# Designing a minibinder against an Acinetobacter restriction endonuclease

Target sequence: MHMPNGYQISMLFQNFIRTNHDIIQANESEFDFLDRCAWPKAQHMRSLLEQCLNNYPVIEQPEIIARLKSGDPRQFTSTTFELLLHQYLINQNFTLSPHPELANDSAKRPDFLVTCPDGNQFYLEAICTSESDGKNDSTG

Starting binder, 67 residues: MAKIFTIEEAIEILKEFLREFLSFFKPPSGDPPSDSIAIILEPRPENGLYRIRIEGVANSSRFPFFL

Co-folded model of the target and the binder:
């Protein structure tokens, strides 16, 4: 049996025995909460995010790490969306190649060139934002 | 999936992902009638490909792994 990629060096989360079972605190970022939380579901999510990041295009990994650690809950949610979508599609045998020129006017929106298993291609843009009335789309 | 994929089948896979992802973020109570997910097909005439834009709304839960 092959060792799963979840055994690889941790790129996001610290490596220690966790004992803190407190709920998320008001001044605590989602990343910091996830990094210290001893809940079994938190351990599962840490392992999943490490797997997704390890399979993500290597050139993009530093930006992904920075967004997850930024302390901004919108960046945490949108980046988690991008990681999970990428992993979901590669599990379906799609190939995703990042396409930088399609993201030049919105550096927060990744564009991929997706190749289907049969060779058909399309561009994918994935946006996960907070719902808001009107004018917040410029921060998005 | 070992069979040939069309763009229509790729869209169905993306819809399934979006249902799972949004249920992951949905609040346990109080359903604002929020909208949701749009899959938008935009032609890119310069190379004959489409862009599939997926727009999701996920501001109902502060932390995704609680779901």
């Amino acid at each position: 049996m092959h060792m799963p990629n979840g055994y690889q060096i941790s790129m996001l989360f610290q490596n220690f025995i966790r004992t803190n079972h407190d709920i998320i605190q008001a001044n605590e970022s989602e990343f910091d909460f996830l990094d210290r939380c001893a809940w079994p579901k938190a351990q599962h999510m840490r392992s999943l995010l490490e797997q997704c990041l390890n399979n993500y295009p290597v050139i993009e990994q530093p930006e992904i790490i920075a967004r997850l650690k930024s302390g901004d809950p919108r960046q945490f949610t949108s980046t988690t969306f991008e990681l999970l979508l990428h992993q979901y599609l590669i599990n379906q045998n799609f190939t995703l190649s990042p396409h930088p020129e399609l993201a030049n006017d919105s550096a927060k929106r990744p564009d991929f060139l997706v190749t289907c298993p049969d060779g058909n291609q399309f561009y994918l843009e994935a946006i996960c934002t907070s719902e808001s009335d009107g004018k917040n789309d410029s921060t998005g | 999936m070992a069979k040939i994929f069309t763009i229509e089948e790729a869209i169905e896979i993306l819809k399934e992902f979006l249902r799972e992802f949004l249920s992951f973020f949905k609040p346990p109570s109080g359903d604002p009638p929020s909208d949701s997910i749009a899959i938008i097909l935009e032609p890119r005439p310069e190379n004959g490909l489409y862009r599939i834009r997926i727009e999701g709304v996920a501001n109902s839960s502060r932390f995704p792994f609680f779901l």

The site on the endonuclease combines a hydrophobic helix face (Phe81, Leu84, Leu85, Tyr88) with a strand running from Asn120 to Glu131. The binder lays its first helix against that face and pairs its second strand with the target's, while its tail reaches target Phe33 and Trp39.

All structures and binding changes here are predictions, not measurements. Each mutant carries substitutions in the binder and is compared with the baseline, the best design so far.

## The helix face and the paired strand

With F17R+R62Y, predicted binding goes down. The mutant has no reliable pose, so any explanation is inference. Binder Phe17 normally lies against target Phe81, Leu84, Leu85 and Tyr88, a poor place for a charge, and Tyr62 cannot keep the binder's salt bridge to target Glu30.

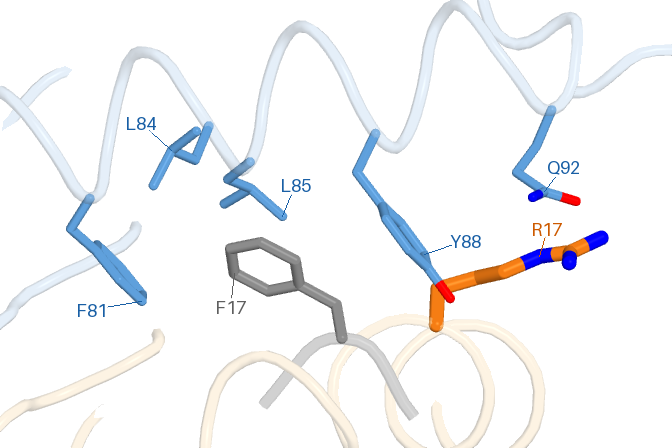
F17R overlaid on the earlier pose near target Phe81, Leu84, Leu85 and Tyr88, with the old side chain gray, the new one orange and target residues blue. Each close-up shows one of several predicted models, with close polar atoms joined by dashes; only those that persist from model to model count as bonds in the text.

When M1W+A10I+F17V+I52V is introduced, the modelled complex is about as tight. Binder Val17 loses target Phe81 but keeps the rest of its patch, Ile10 adds target Phe94, and Val52 retains the contacts of isoleucine. Binder Trp1 makes no lasting contact. Smaller hydrophobic residues can evidently serve at 17 and 52 in this combination, but the baseline stays.

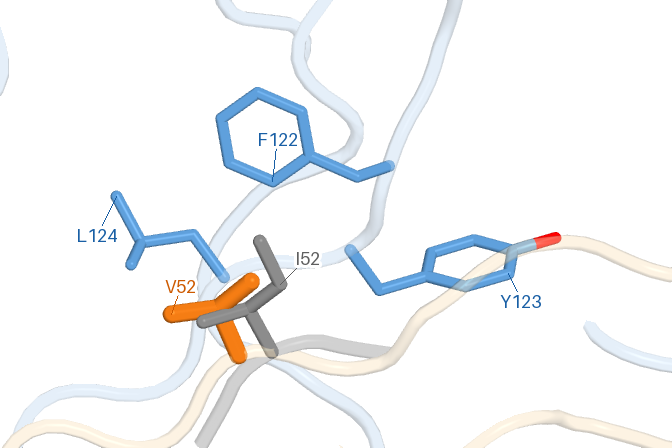
I52V beside target Phe122, Tyr123 and Leu124.

For F5K+F17K, predicted binding suffers, and the pose is uncertain. Binder Phe5 had touched target Phe94, Cys116 and Pro117 at the rim. Either substitution could be responsible, though Lys17 again brings a charge to the hydrophobic face.

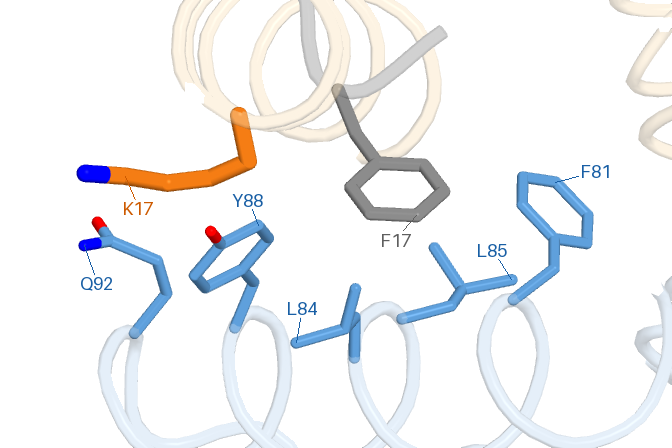
F17K beside target Phe81, Leu84, Leu85 and Tyr88.

The computed consequence of I52F+F65L is weakened binding, with no dependable pose. Binder Ile52 sits against target Phe122 and Leu124 while its backbone pairs with Tyr123 and Glu125, so a ring may crowd the pairing. The binder's Phe65, which touched target Lys41, changes too.

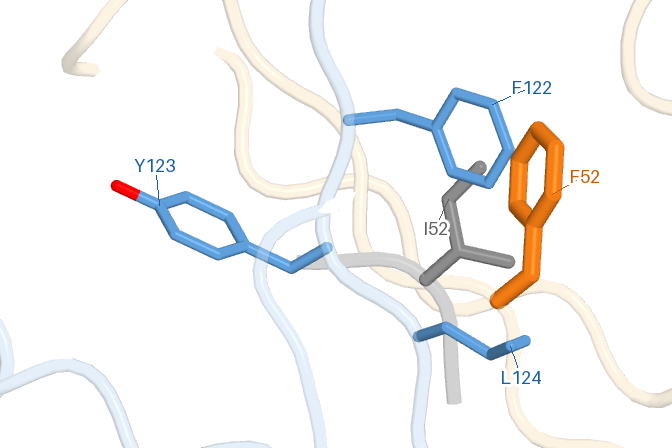
I52F beside target Phe122, Tyr123 and Leu124.

The F5T+F17L+E20V+F24H mutant's predicted affinity decreases. The binder gives up aromatic rings that met target Phe94, the helix face and Met45, while Glu20 only grazed target Tyr88. With valine tolerated at 17 and no trustworthy pose here, leucine alone cannot be blamed.

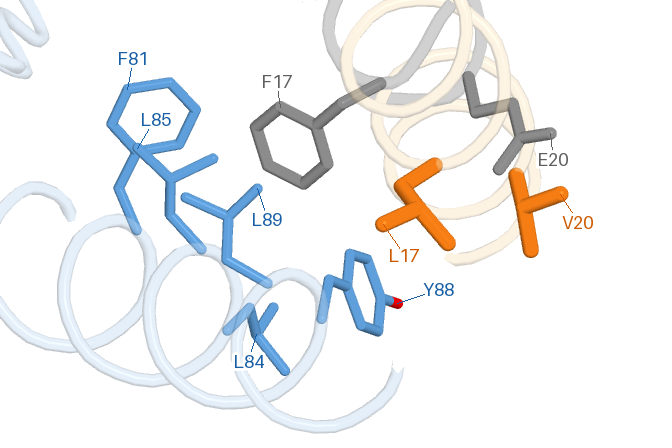
F17L+E20V near target Phe81, Leu84, Leu85 and Tyr88.

With F5Y+F17N, expected binding drops and the placement is unclear. Binder Tyr5 keeps a ring, making Asn17 the likelier culprit: its amide would find few hydrogen-bond partners among the target's leucines.

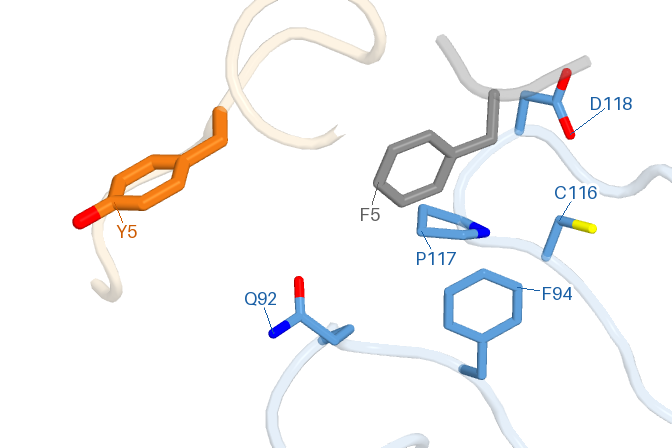
F5Y overlaid on the earlier pose near target Phe94, Cys116 and Pro117.

When I52F+F63Y is introduced, the predicted complex is weaker, again without a settled pose. Binder Phe63 had no stable target contact to lose. Both mutants with Phe52 fare worse, which suggests limited room beside target Phe122 and Leu124.

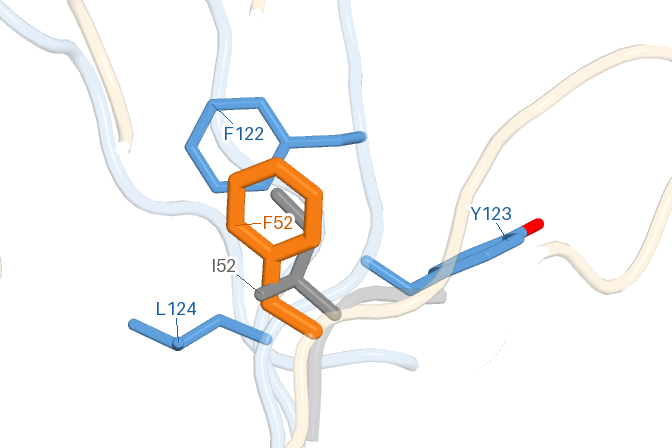
I52F against target Phe122, Tyr123 and Leu124.

For F17M+F21Y+D35K+E55V, modelled binding suffers. Binder Phe17 and Phe21 share target Phe81 and Leu84, so altering both may unsettle that cluster. Binder Asp35 and Glu55 had little or no target contact. The pose is too uncertain to separate the effects.

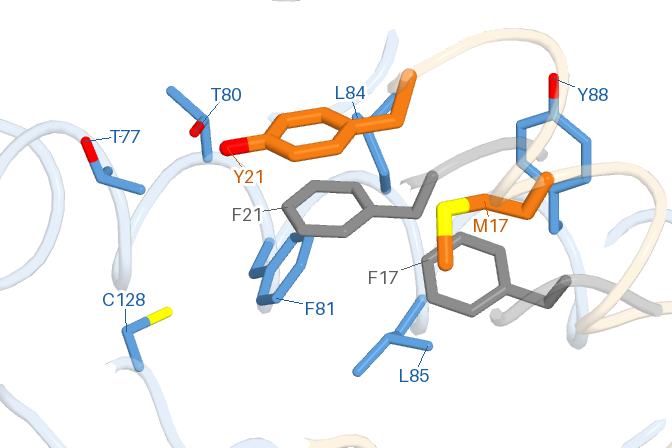
F17M+F21Y near target Phe81, Leu84, Tyr88 and Cys128.

The predicted consequence of F21W+L49D+A58L+F66P is weakened binding, with no convincing pose. Binder Trp21 must fit a bigger ring beside target Phe81 and Cys128, Asp49 puts a charge against target Tyr123, and Pro66 removes the ring that met target Phe33 and Trp39. Leu58 adds bulk to the paired strand. Any of these could contribute.

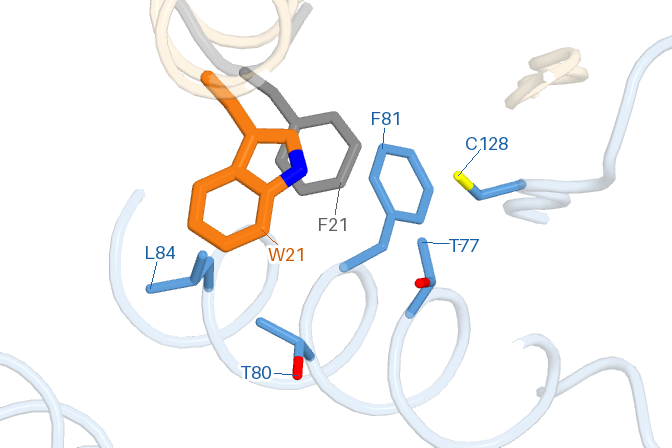
F21W overlaid on the earlier pose near target Phe81, Leu84 and Cys128.

The F5L+F25G mutant's computed affinity decreases, and its position is poorly defined. The binder loses rings that touched target Phe94 and Thr77, and glycine may also loosen its loop.

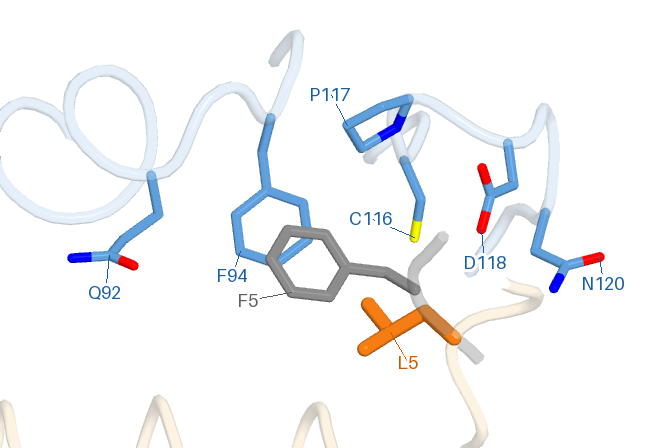
F5L beside target Phe94, Cys116 and Pro117.

## Where the strand meets the helix face

With G56M+S60D, predicted binding goes up. Binder Gly56 offered only backbone hydrogen bonds to target Ile127 and Thr129. Met56 keeps them and reaches target Phe81, plausibly filling an empty hydrophobic space. Binder Asp60 brushes target Ser130 and Glu131 and may contribute too. This mutant becomes the baseline.

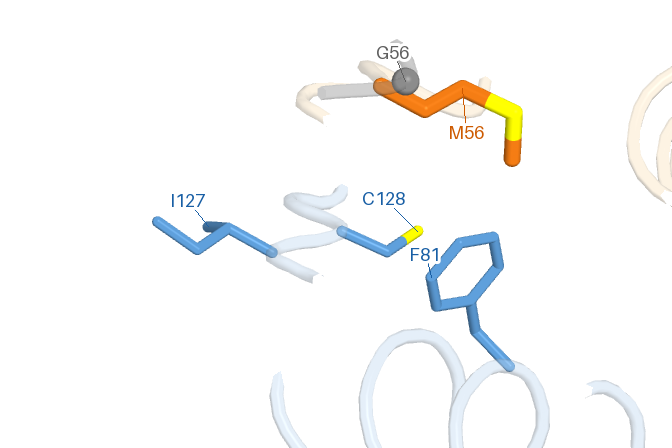
G56M beside target Phe81, Ile127 and Cys128.

When F17M+E46R+N47F+I54V is introduced, the modelled complex is far weaker, with no reliable pose. Binder Ile54 had rested against target Ala126, so trimming it while replacing Phe17 may hollow out the interface core. Binder Glu46 and Asn47 made little or no contact, but their substitutions cannot be cleared.

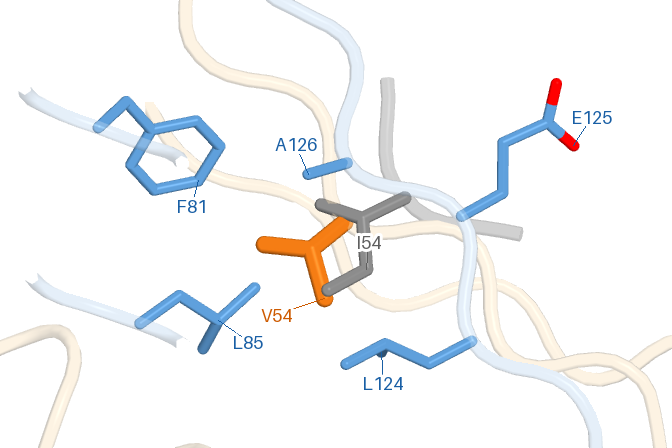
I54V near target Leu85, Leu124 and Ala126.

For L18V+M56Q, predicted binding suffers. Both binder positions lose target Phe81, although Gln56 keeps the backbone pairing. Valine is shorter and glutamine more polar than what they replace, supporting the idea that this ring favors hydrophobic cover.

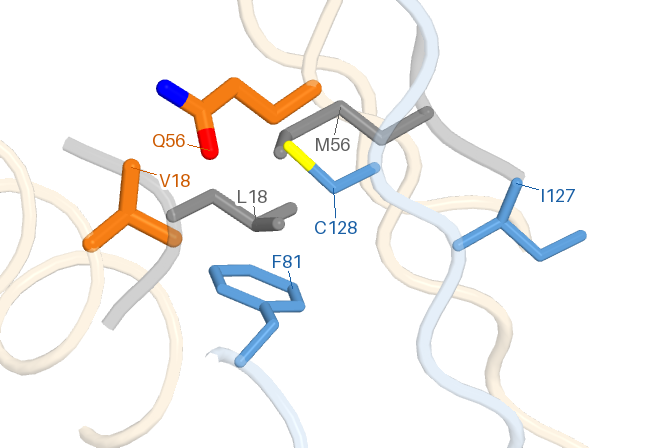
L18V+M56Q near target Phe81, Ile127 and Cys128.

The computed consequence of F5K+A58V is strengthened binding. Binder Val58 keeps the backbone bonds to target Thr129 and Glu131 and adds contact with Cys128 and Ser130, and its branched side chain suits a strand. Binder Lys5 gives up all of Phe5's contacts, while Ala10 picks up target Phe94. Phe5 is therefore dispensable here, pointing to Lys17 as the likelier problem in F5K+F17K. Both substitutions join the baseline.

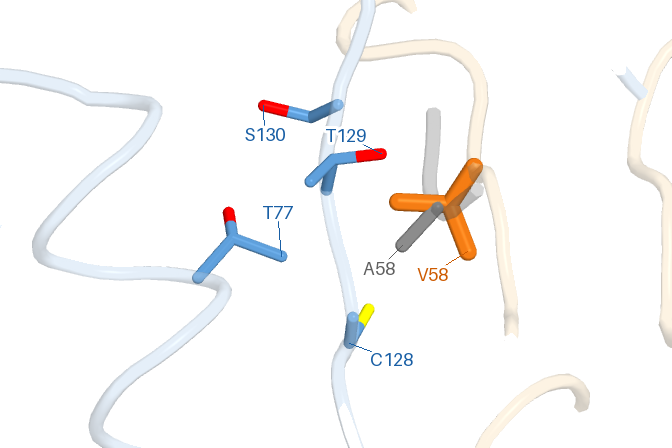
A58V beside target Cys128, Thr129 and Ser130.

## The loops and the rim

The S29P+D35L mutant's predicted affinity is about the same, and the baseline stands. Neither binder position holds a target contact before or after. Binder Val58 loses its side-chain contacts without evident cost, so those alone may not explain the previous gain.

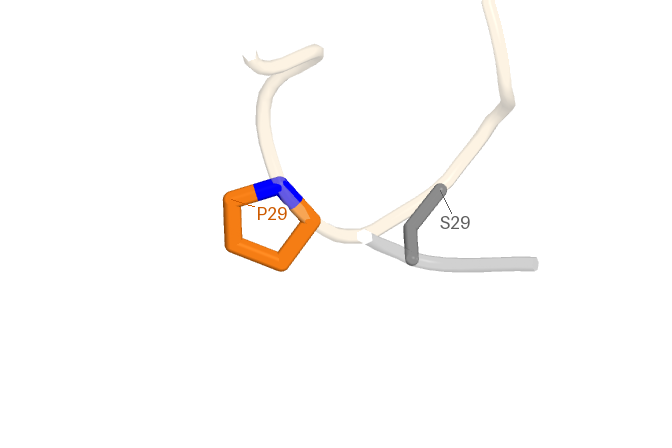
S29P, with the old binder overlaid on the new pose and no target residue close enough to draw.

With I7T+N47D, expected binding stays roughly put. Binder Thr7 lets go of target Phe122, while Asp47 preserves the hydrogen bond to target Tyr123. The Ile7 contact appears to matter little, and neither substitution is kept.

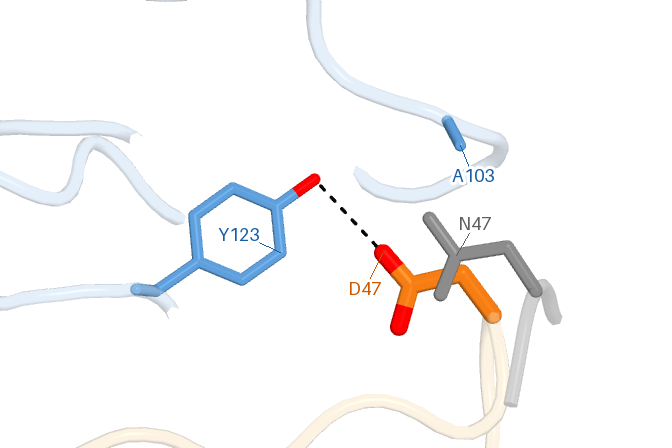
N47D near target Ala103 and Tyr123.

When F25L+S29P+R44Q+F66L is introduced, the predicted complex is tighter. Binder Leu25 loses target Thr77, and Leu66 leaves target Phe33, Leu34 and Trp39, only skimming Lys41. Binder Gln44 still touches target Tyr123, and Pro29 stays clear. Meanwhile binder Phe63 takes over target Thr77 and Pro64 gains target Ile24. The tail may be settling better, but the contacts do not clearly explain the gain. The baseline takes on all four substitutions.

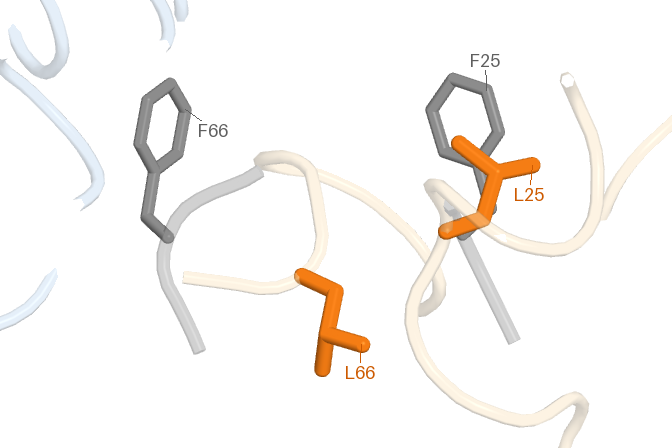
F25L+F66L, with the old binder overlaid on the new pose and no target residue close enough to draw.

For L14I+F21Y+L49F+L67V, modelled binding is essentially unaffected. Binder Ile14 loosens its hold on target Leu89 and Leu124, Tyr21 keeps target Phe81 and Leu84 but loses Cys128, and Val67 largely leaves the patch around target Trp39. Binder Phe49 adds target Leu113, so gains and losses may cancel. The baseline is retained.

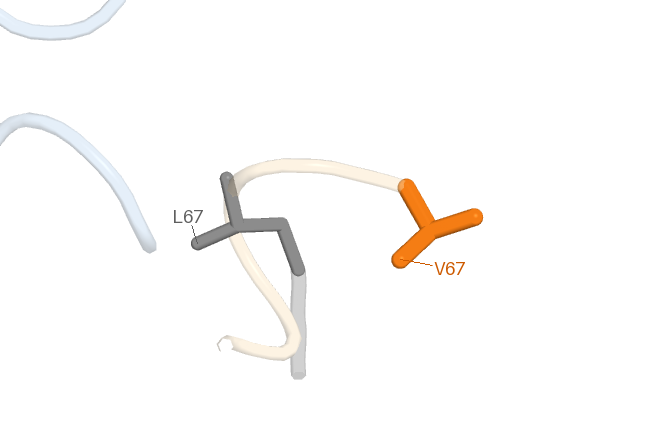
L67V, with the old binder overlaid on the new pose and no target residue close enough to draw.

## The whole interface

The best design carries F5K+F25L+S29P+R44Q+G56M+A58V+S60D+F66L. Its predicted binding is far better than that of the starting binder, and its interface is confidently modelled.

Final sequence: MAKIKTIEEAIEILKEFLREFLSFLKPPPGDPPSDSIAIILEPQPENGLYRIRIEMVVNDSRFPFLL

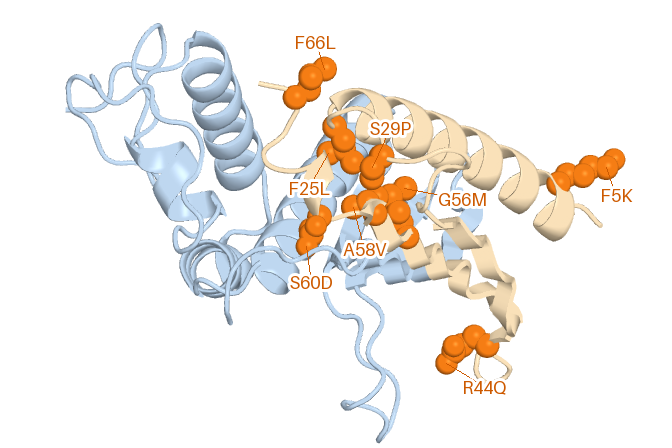
The final complex, with the target pale blue, the binder pale orange and side chains that differ from the start as orange spheres.

## What this target wants

The predictions favor a binder strand that pairs with the target from Tyr123 to Glu131 and turns hydrophobic side chains toward the helix face. That means isoleucine or valine at binder position 52, isoleucine at 54, methionine at 56 and valine at 58. Binder Asp60 extends the pairing, and Arg51 forms a salt bridge with target Glu125.

On the binder's helix, they favor Phe17, Leu18 and Phe21, which join Met56 around target Phe81. Valine at 17 and tyrosine at 21 are tolerated in some combinations. The rim is more forgiving: binder positions 5, 7, 25 and 66 can give up their contacts, while Phe63, Pro64, Phe65 and Leu67 hold the tail against the target.

The predictions argue against charged or polar residues at binder position 17, phenylalanine at 52, and stripping hydrophobic cover from target Phe81. Every substitution was tried in combination, so these preferences remain inferences.